# Mutating a Minibinder Against a Pericentrin/AKAP-450 Domain Protein

The target is a pericentrin/AKAP-450 centrosomal targeting domain-containing protein from Peronosporaceae.

Target sequence: MSTPSNNNRPSVIAQLEQAAMKLTLYSRALRAQLARLREELVDEKQAVLTSEDDVSESSARLQEIEQLMAKLQVEVDALSLLPPSHDDGSLAARRQELGELEEERQEELQLLAHIHAVLRTHQNGESKMRRMIGALTKELHRVRRREEMVVLAALRSRIVKVLAPKI

Starting minibinder, 77 residues: MEELKELLKEFLENPSPESAQALSEELIIARREARSDDDEELMEIINELFKAFPTGNPEWLREIVKEALEYLIEEEE

Folding the sequences together gives this model.
Amino acid sequence: MSTPSNNNRPSVIAQLEQAAMKLTLYSRALRAQLARLREELVDEKQAVLTSEDDVSESSARLQEIEQLMAKLQVEVDALSLLPPSHDDGSLAARRQELGELEEERQEELQLLAHIHAVLRTHQNGESKMRRMIGALTKELHRVRRREEMVVLAALRSRIVKVLAPKI
Amino acid sequence: MEELKELLKEFLENPSPESAQALSEELIIARREARSDDDEELMEIINELFKAFPTGNPEWLREIVKEALEYLIEEEE
Repeated sequence: MSTPSNNNRPSVIAQLEQAAMKLTLYSRALRAQLARLREELVDEKQAVLTSEDDVSESSARLQEIEQLMAKLQVEVDALSLLPPSHDDGSLAARRQELGELEEERQEELQLLAHIHAVLRTHQNGESKMRRMIGALTKELHRVRRREEMVVLAALRSRIVKVLAPKI
Repeated sequence: MEELKELLKEFLENPSPESAQALSEELIIARREARSDDDEELMEIINELFKAFPTGNPEWLREIVKEALEYLIEEEE
């Protein structure tokens, strides 16, 4: 047990200090990664908010189209009650306008479906980033506890060495 | 529209989930701009892209992306 040489083997104190250094560097890397992820999360949260605003805007336009169609249908119904001899082409014109609004409504529904797909993607991305941040936060706490234990062990070893009587 | 052209080019050169997502997001902005400018031809092209994205047919999507890029390049000339 008593090897008086220190040729190529690090002492126990040196081994503990090397371990502490590695844990400190790893802790710094985890903190840097967490900082990057938190910045990316801010961007993804903004993308969710922007997508939610896009949903609101498209939904409002869809409601506007539906309201215009409802008003126009009332006009068509009223004109349909007139005798054919009073028809000046207004009924056909109104029905053409309804057809055009129906096409616009379908196009807006297609846009809204696309916006919902984009929103879903951003919500999933936000959820993934929150899970990654949680996992790295737990790992950082574990690494910090180990770092504290190794530093205390190295300090104990230095104190024992200083206080040990020479023989 | 310069951003839309760049994303269309990037999707054609390097089709990936990331390039598709970036293009998908820009198409919403571009449709809003096309509607504001009363660009009915661009509106029709963008609406066709919206139909193609959920199909999972990469050849059809690539063809419409090419058409969109050609239209935007022609407008500059």

All structures and binding outcomes described here are computed predictions, not measurements.

## Candidate 1: Arg32→Tyr

The starting design is the first template, the running best against which a candidate is compared. Arg32→Tyr, in binder helix 2, is predicted to weaken binding greatly. Arginine forms salt bridges with target Asp54 and Glu57, whereas the tyrosine variant cannot be placed reliably on the target. An uncharged ring is probably a poor partner for these carboxylates. The template is unchanged.

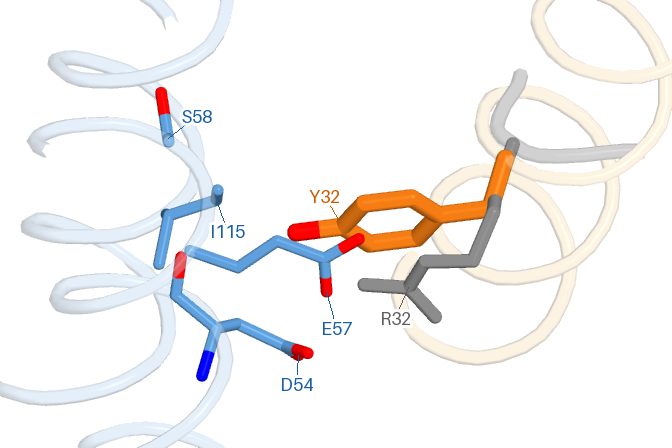
Arg32→Tyr overlaid on the template's pose near target Asp54, Glu57, Ser58 and Ile115, with the old side chain gray, the new one orange and target residues blue. The close-ups each come from a single predicted structure, whose polar contacts are dashed; the text counts only contacts that most of the models share.

## Candidate 2: Ile28→Val/Arg32→Lys/Pro54→Ala

With Ile28→Val/Arg32→Lys/Pro54→Ala, predicted binding is stronger. In helix 2, Ile28 lies against target His114, Ile115 and Val118, while the smaller valine touches only Ile115. Lys32 keeps the positive charge and the salt bridges to target Asp54 and Glu57. Binder position 54, in helix 3, makes no consistent target contact as proline or alanine.

Elsewhere, binder Ser24 adds a hydrogen bond to target His114, and binder Phe50 reaches target Gln110. The helices may settle more favorably, but no single mutation can take the credit. This candidate becomes the template.

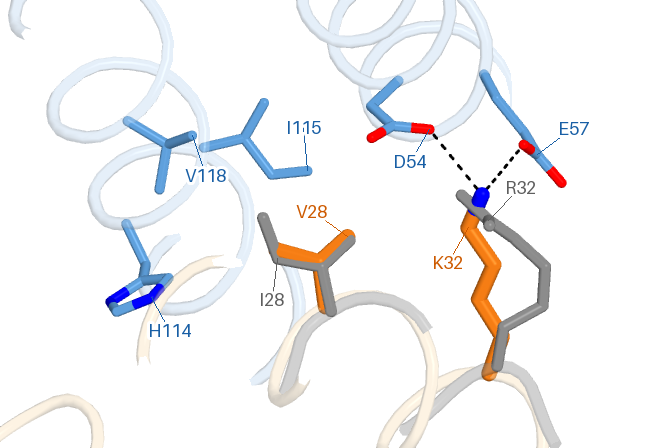
Ile28→Val/Arg32→Lys with target Asp54, Glu57, His114, Ile115 and Val118.

## Candidate 3: Gln21→Met/Glu25→Ala/Phe50→Val

Gln21→Met/Glu25→Ala/Phe50→Val underperforms badly in silico. In the template's helix 2, Gln21 rests against target Thr121 and Glu25 hydrogen-bonds to target His122. In helix 3, Phe50 covers target Gln110, Leu111 and His114. The variant has no dependable binding geometry. Alanine removes a hydrogen-bonding group and valine offers less packing surface, but the effects of the three mutations cannot be separated. None is kept.

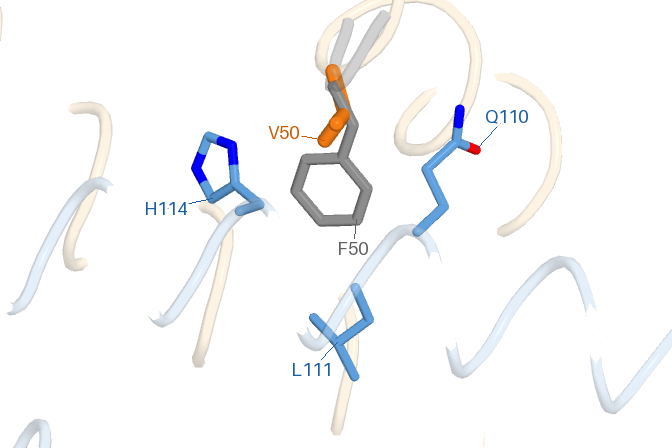
Phe50→Val overlaid on the template's pose near target Gln110, Leu111 and His114.

## Candidate 4: Phe53→Leu

The Phe53→Leu variant is predicted to bind far worse. Phe53, in helix 3, sits against target His114, and with leucine the binder's placement becomes uncertain. Leucine is also hydrophobic, so the histidine may favor the broad, flat shape of an aromatic neighbor. Phe53 stays.

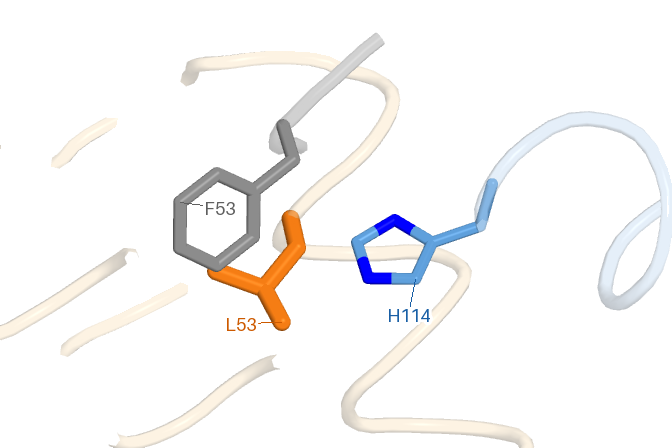
Phe53→Leu beside target His114.

## Candidate 5: Phe50→Met/Lys51→Asp/Phe53→Ile

Predicted binding is much weaker with Phe50→Met/Lys51→Asp/Phe53→Ile, all in helix 3. In the template, both phenylalanines meet target His114 and Lys51 touches target Gln110. The variant yields no trustworthy complex. Losing the rings is a plausible cause, although the charge reversal may contribute. The template stands.

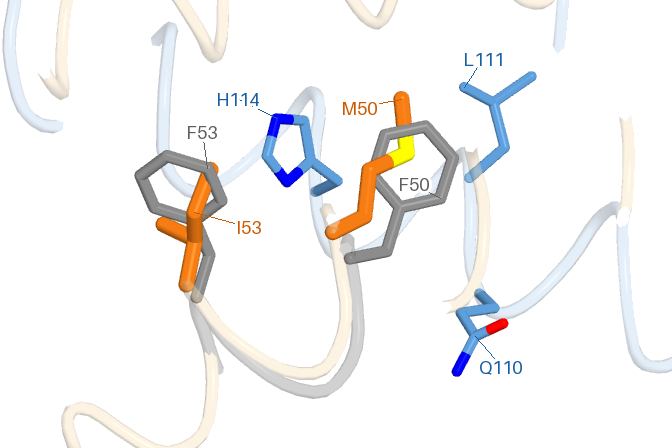
Phe50→Met/Phe53→Ile overlaid on the template's pose near target Gln110, Leu111 and His114.

## Candidate 6: Ser24→Phe

Ser24→Phe, in helix 2, is predicted to weaken binding sharply. Serine makes hydrogen bonds with target His114, including through backbone atoms, while the variant finds no well-defined position. Phenylalanine lacks the hydroxyl and may also be too bulky where the helices approach closely. Serine is retained.

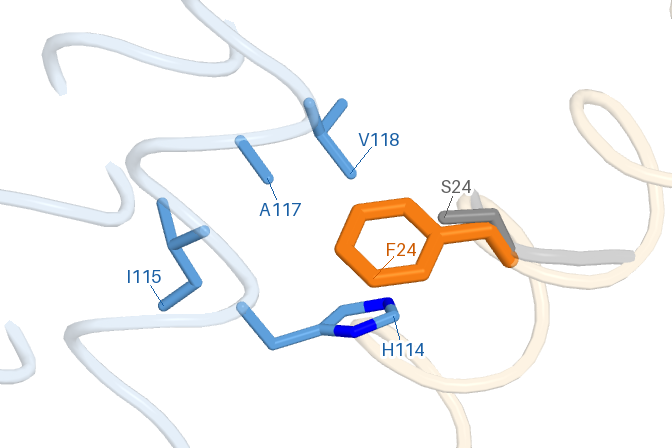
Ser24→Phe overlaid on the template's pose near target His114, Ile115, Ala117 and Val118.

## Candidate 7: Asn47→Arg

Asn47→Arg, in helix 3, outperforms the template in silico. Asparagine only grazes target Glu107 and Gln110. The longer, positive arginine forms a salt bridge with Glu107, lies along Gln110 and makes a backbone hydrogen bond with it.

Binder Arg35 also gains a salt bridge to target Glu107 and no longer sits near the like-charged target Arg61. On the other hand, binder Lys51 loses contact with target Gln110, and binder Glu40 now lies close to the similarly negative Glu107. The new charge pairs probably outweigh these costs. This candidate becomes the template.

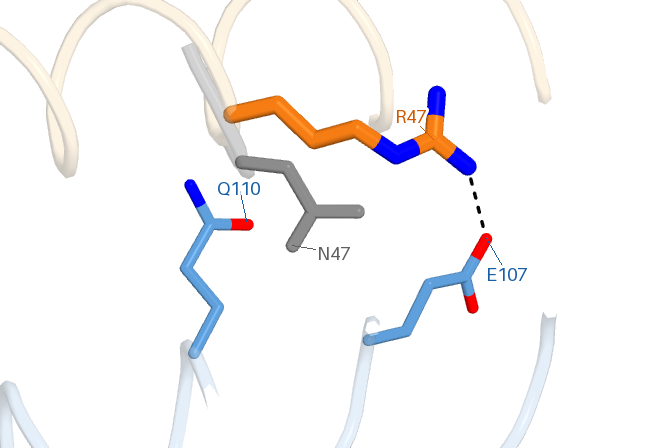
Asn47→Arg with target Glu107 and Gln110.

## Candidate 8: Glu25→Ile

With Glu25→Ile in helix 2, the binder is predicted to bind much worse. Glutamate hydrogen-bonds to target His122, which an isoleucine side chain cannot do. That loss may explain why the variant has no reliable bound arrangement. The mutation is dropped.

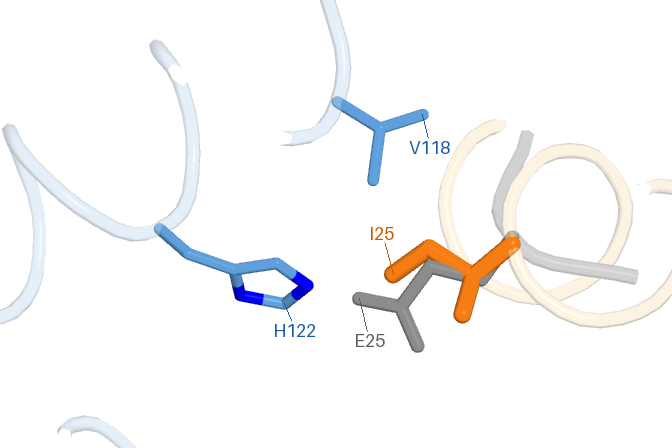
Glu25→Ile with target Val118 and His122.

## Candidate 9: Gln21→Lys

Gln21→Lys leaves predicted binding about the same. Lysine preserves this helix 2 position's contact with target Thr121, reaches target His122 and forms a salt bridge with target Glu44. Binder Glu25 also gains packing against His122. The contacts alone do not explain why these additions bring no clear benefit. The template keeps Gln21.

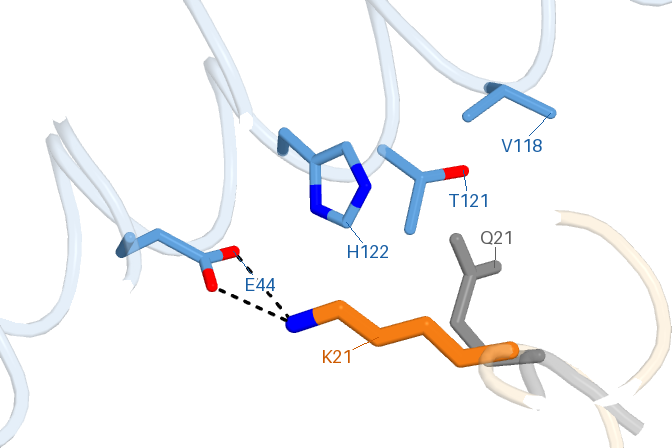
Gln21→Lys with target Glu44, Val118, Thr121 and His122.

## Candidate 10: Glu25→Leu

Glu25→Leu underperforms by a wide margin in silico. The side chain can no longer hydrogen-bond to target His122, and the complex is again poorly defined. Leucine generally suits helices better than isoleucine, so their shared result points to the missing carboxylate more than to side-chain branching. Glu25 stays.

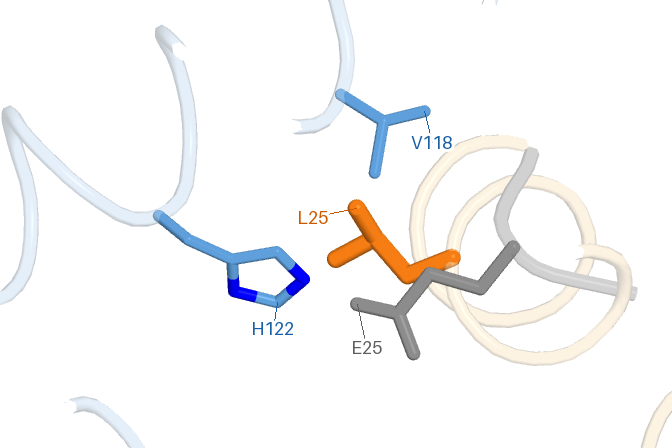
Glu25→Leu with target Val118 and His122.

## Candidate 11: Ser24→Ala

Predicted binding is far weaker with Ser24→Ala. Serine hydrogen-bonds to target His114, whereas the alanine variant cannot be positioned with confidence. Alanine is small, so crowding cannot account for both this result and that of phenylalanine. Loss of the hydroxyl is the likelier common cause. The template is unchanged.

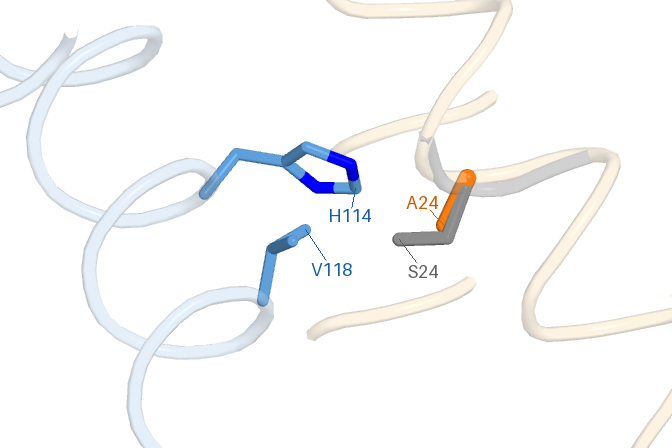
Ser24→Ala overlaid on the template's pose near target His114 and Val118.

## Candidate 12: Ser24→Asp/Lys32→Phe/Arg35→Gln

Ser24→Asp/Lys32→Phe/Arg35→Gln, all in helix 2, is predicted to weaken binding severely. In the template, Ser24 hydrogen-bonds to target His114, Lys32 pairs with target Asp54 and Glu57, and Arg35 pairs with target Glu107. No credible interface emerges for the variant. Removing positive charges and adding a negative one probably suits this acidic surface poorly, and the serine hydroxyl is lost too. The individual effects are unresolved, and none of the mutations is carried forward.

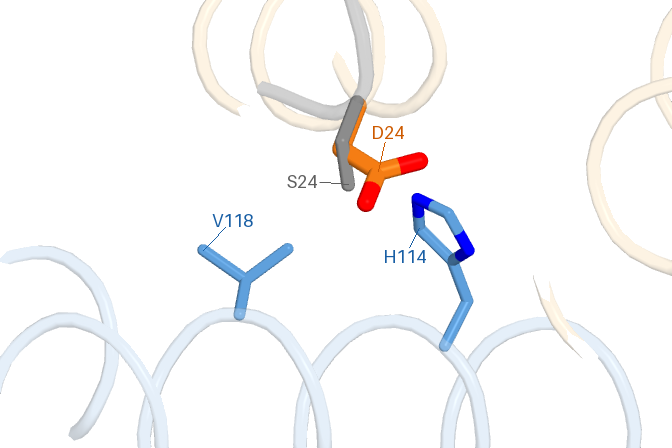
Ser24→Asp overlaid on the template's pose near target His114 and Val118.

## Candidate 13: Phe53→Glu

The Phe53→Glu variant is predicted to bind far worse. The ring that meets target His114 is gone, and the binder's placement is uncertain. Glutamate can in principle hydrogen-bond to histidine, yet neither it nor leucine substitutes here, which suggests that ring packing matters. Phe53 is retained.

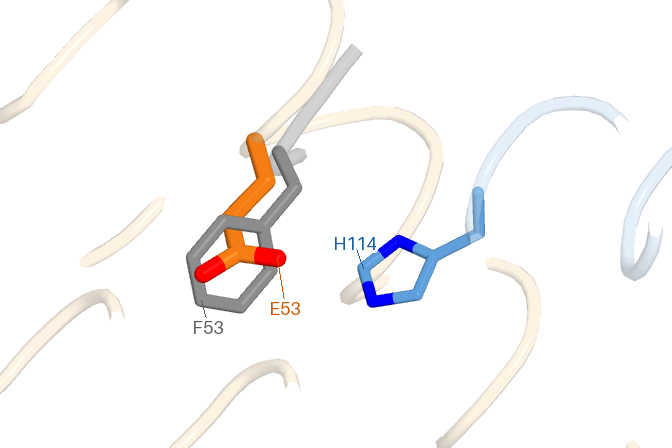
Phe53→Glu overlaid on the template's pose beside target His114.

## Candidate 14: Phe50→Trp

Phe50→Trp greatly underperforms the template in silico. Phenylalanine fits against target Gln110, Leu111 and His114, while the tryptophan variant has no dependable fit. Aromatic character alone appears insufficient, perhaps because the larger indole does not match the available space. Phe50 stays.

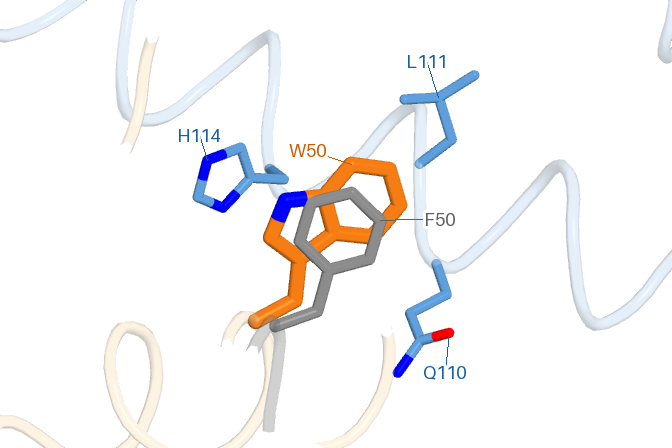
Phe50→Trp overlaid on the template's pose near target Gln110, Leu111 and His114.

## Candidate 15: Arg31→Tyr

Arg31→Tyr, in helix 2, is predicted to strengthen binding. Arginine forms a salt bridge with target Glu108 and leans against target Leu111; tyrosine keeps only the leucine contact. Binder Arg35 switches its salt bridge from target Glu107 to Glu108 and comes against the like-charged target Arg61. Binder Arg47 loses its backbone hydrogen bond with target Gln110.

These contacts do not fully explain the gain. Possibly the ring covers Leu111 better while Arg35 takes over as the partner of Glu108. This candidate becomes the template.

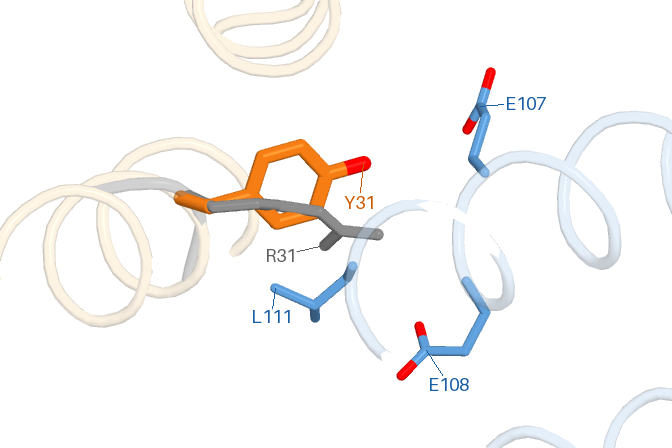
Arg31→Tyr with target Glu107, Glu108 and Leu111.

## The resulting design

The best design overall is candidate 15, which carries Ile28→Val/Arg31→Tyr/Arg32→Lys/Asn47→Arg/Pro54→Ala. It is predicted to bind far better than the starting design, and its interface is modelled with confidence.

Final sequence: MEELKELLKEFLENPSPESAQALSEELVIAYKEARSDDDEELMEIIRELFKAFATGNPEWLREIVKEALEYLIEEEE

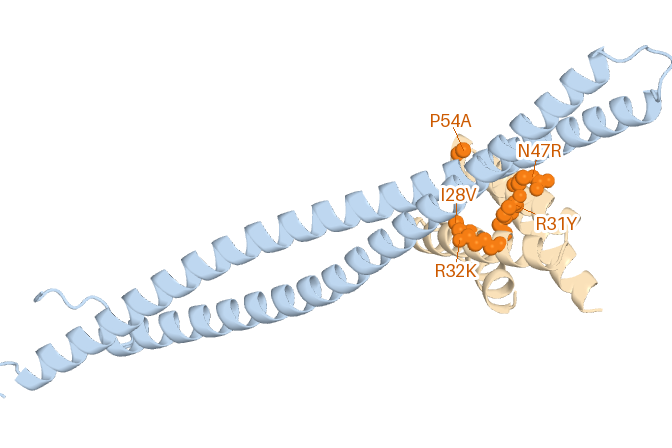
The whole final complex, with the target pale blue, the binder pale orange and side chains that differ from the start as orange spheres.

## What this target wants from a binder

The predictions favor an interface in which binder helices 2 and 3 meet around target Leu111 and His114. Near His114, they favor a small hydroxyl side chain at binder position 24 and phenylalanines at 50 and 53. Tyrosine at 31 suits target Leu111, and valine at 28 is compatible with target Ile115, although it is never tested alone. Position 25 favors glutamate, a hydrogen-bond partner for target His122, while 21 accepts glutamine or lysine.

Long, positive side chains are favored opposite the target's acidic residues: lysine or arginine at binder position 32 for Asp54 and Glu57, and arginine at 47 for Glu107. Binder Arg35 pairs with target Glu108, but its contribution is not isolated.

The predictions argue against replacing the hydroxyl side chain at 24, putting hydrophobic residues at 25 or aromatic ones at 32, enlarging the ring at 50 and removing the ring at 53. Non-aromatic residues at 50 also fare poorly, though they appear only alongside other mutations. Salt bridges need judging in context, since adding one at 21 leaves predicted binding about the same, while trading one for a ring at 31 improves it.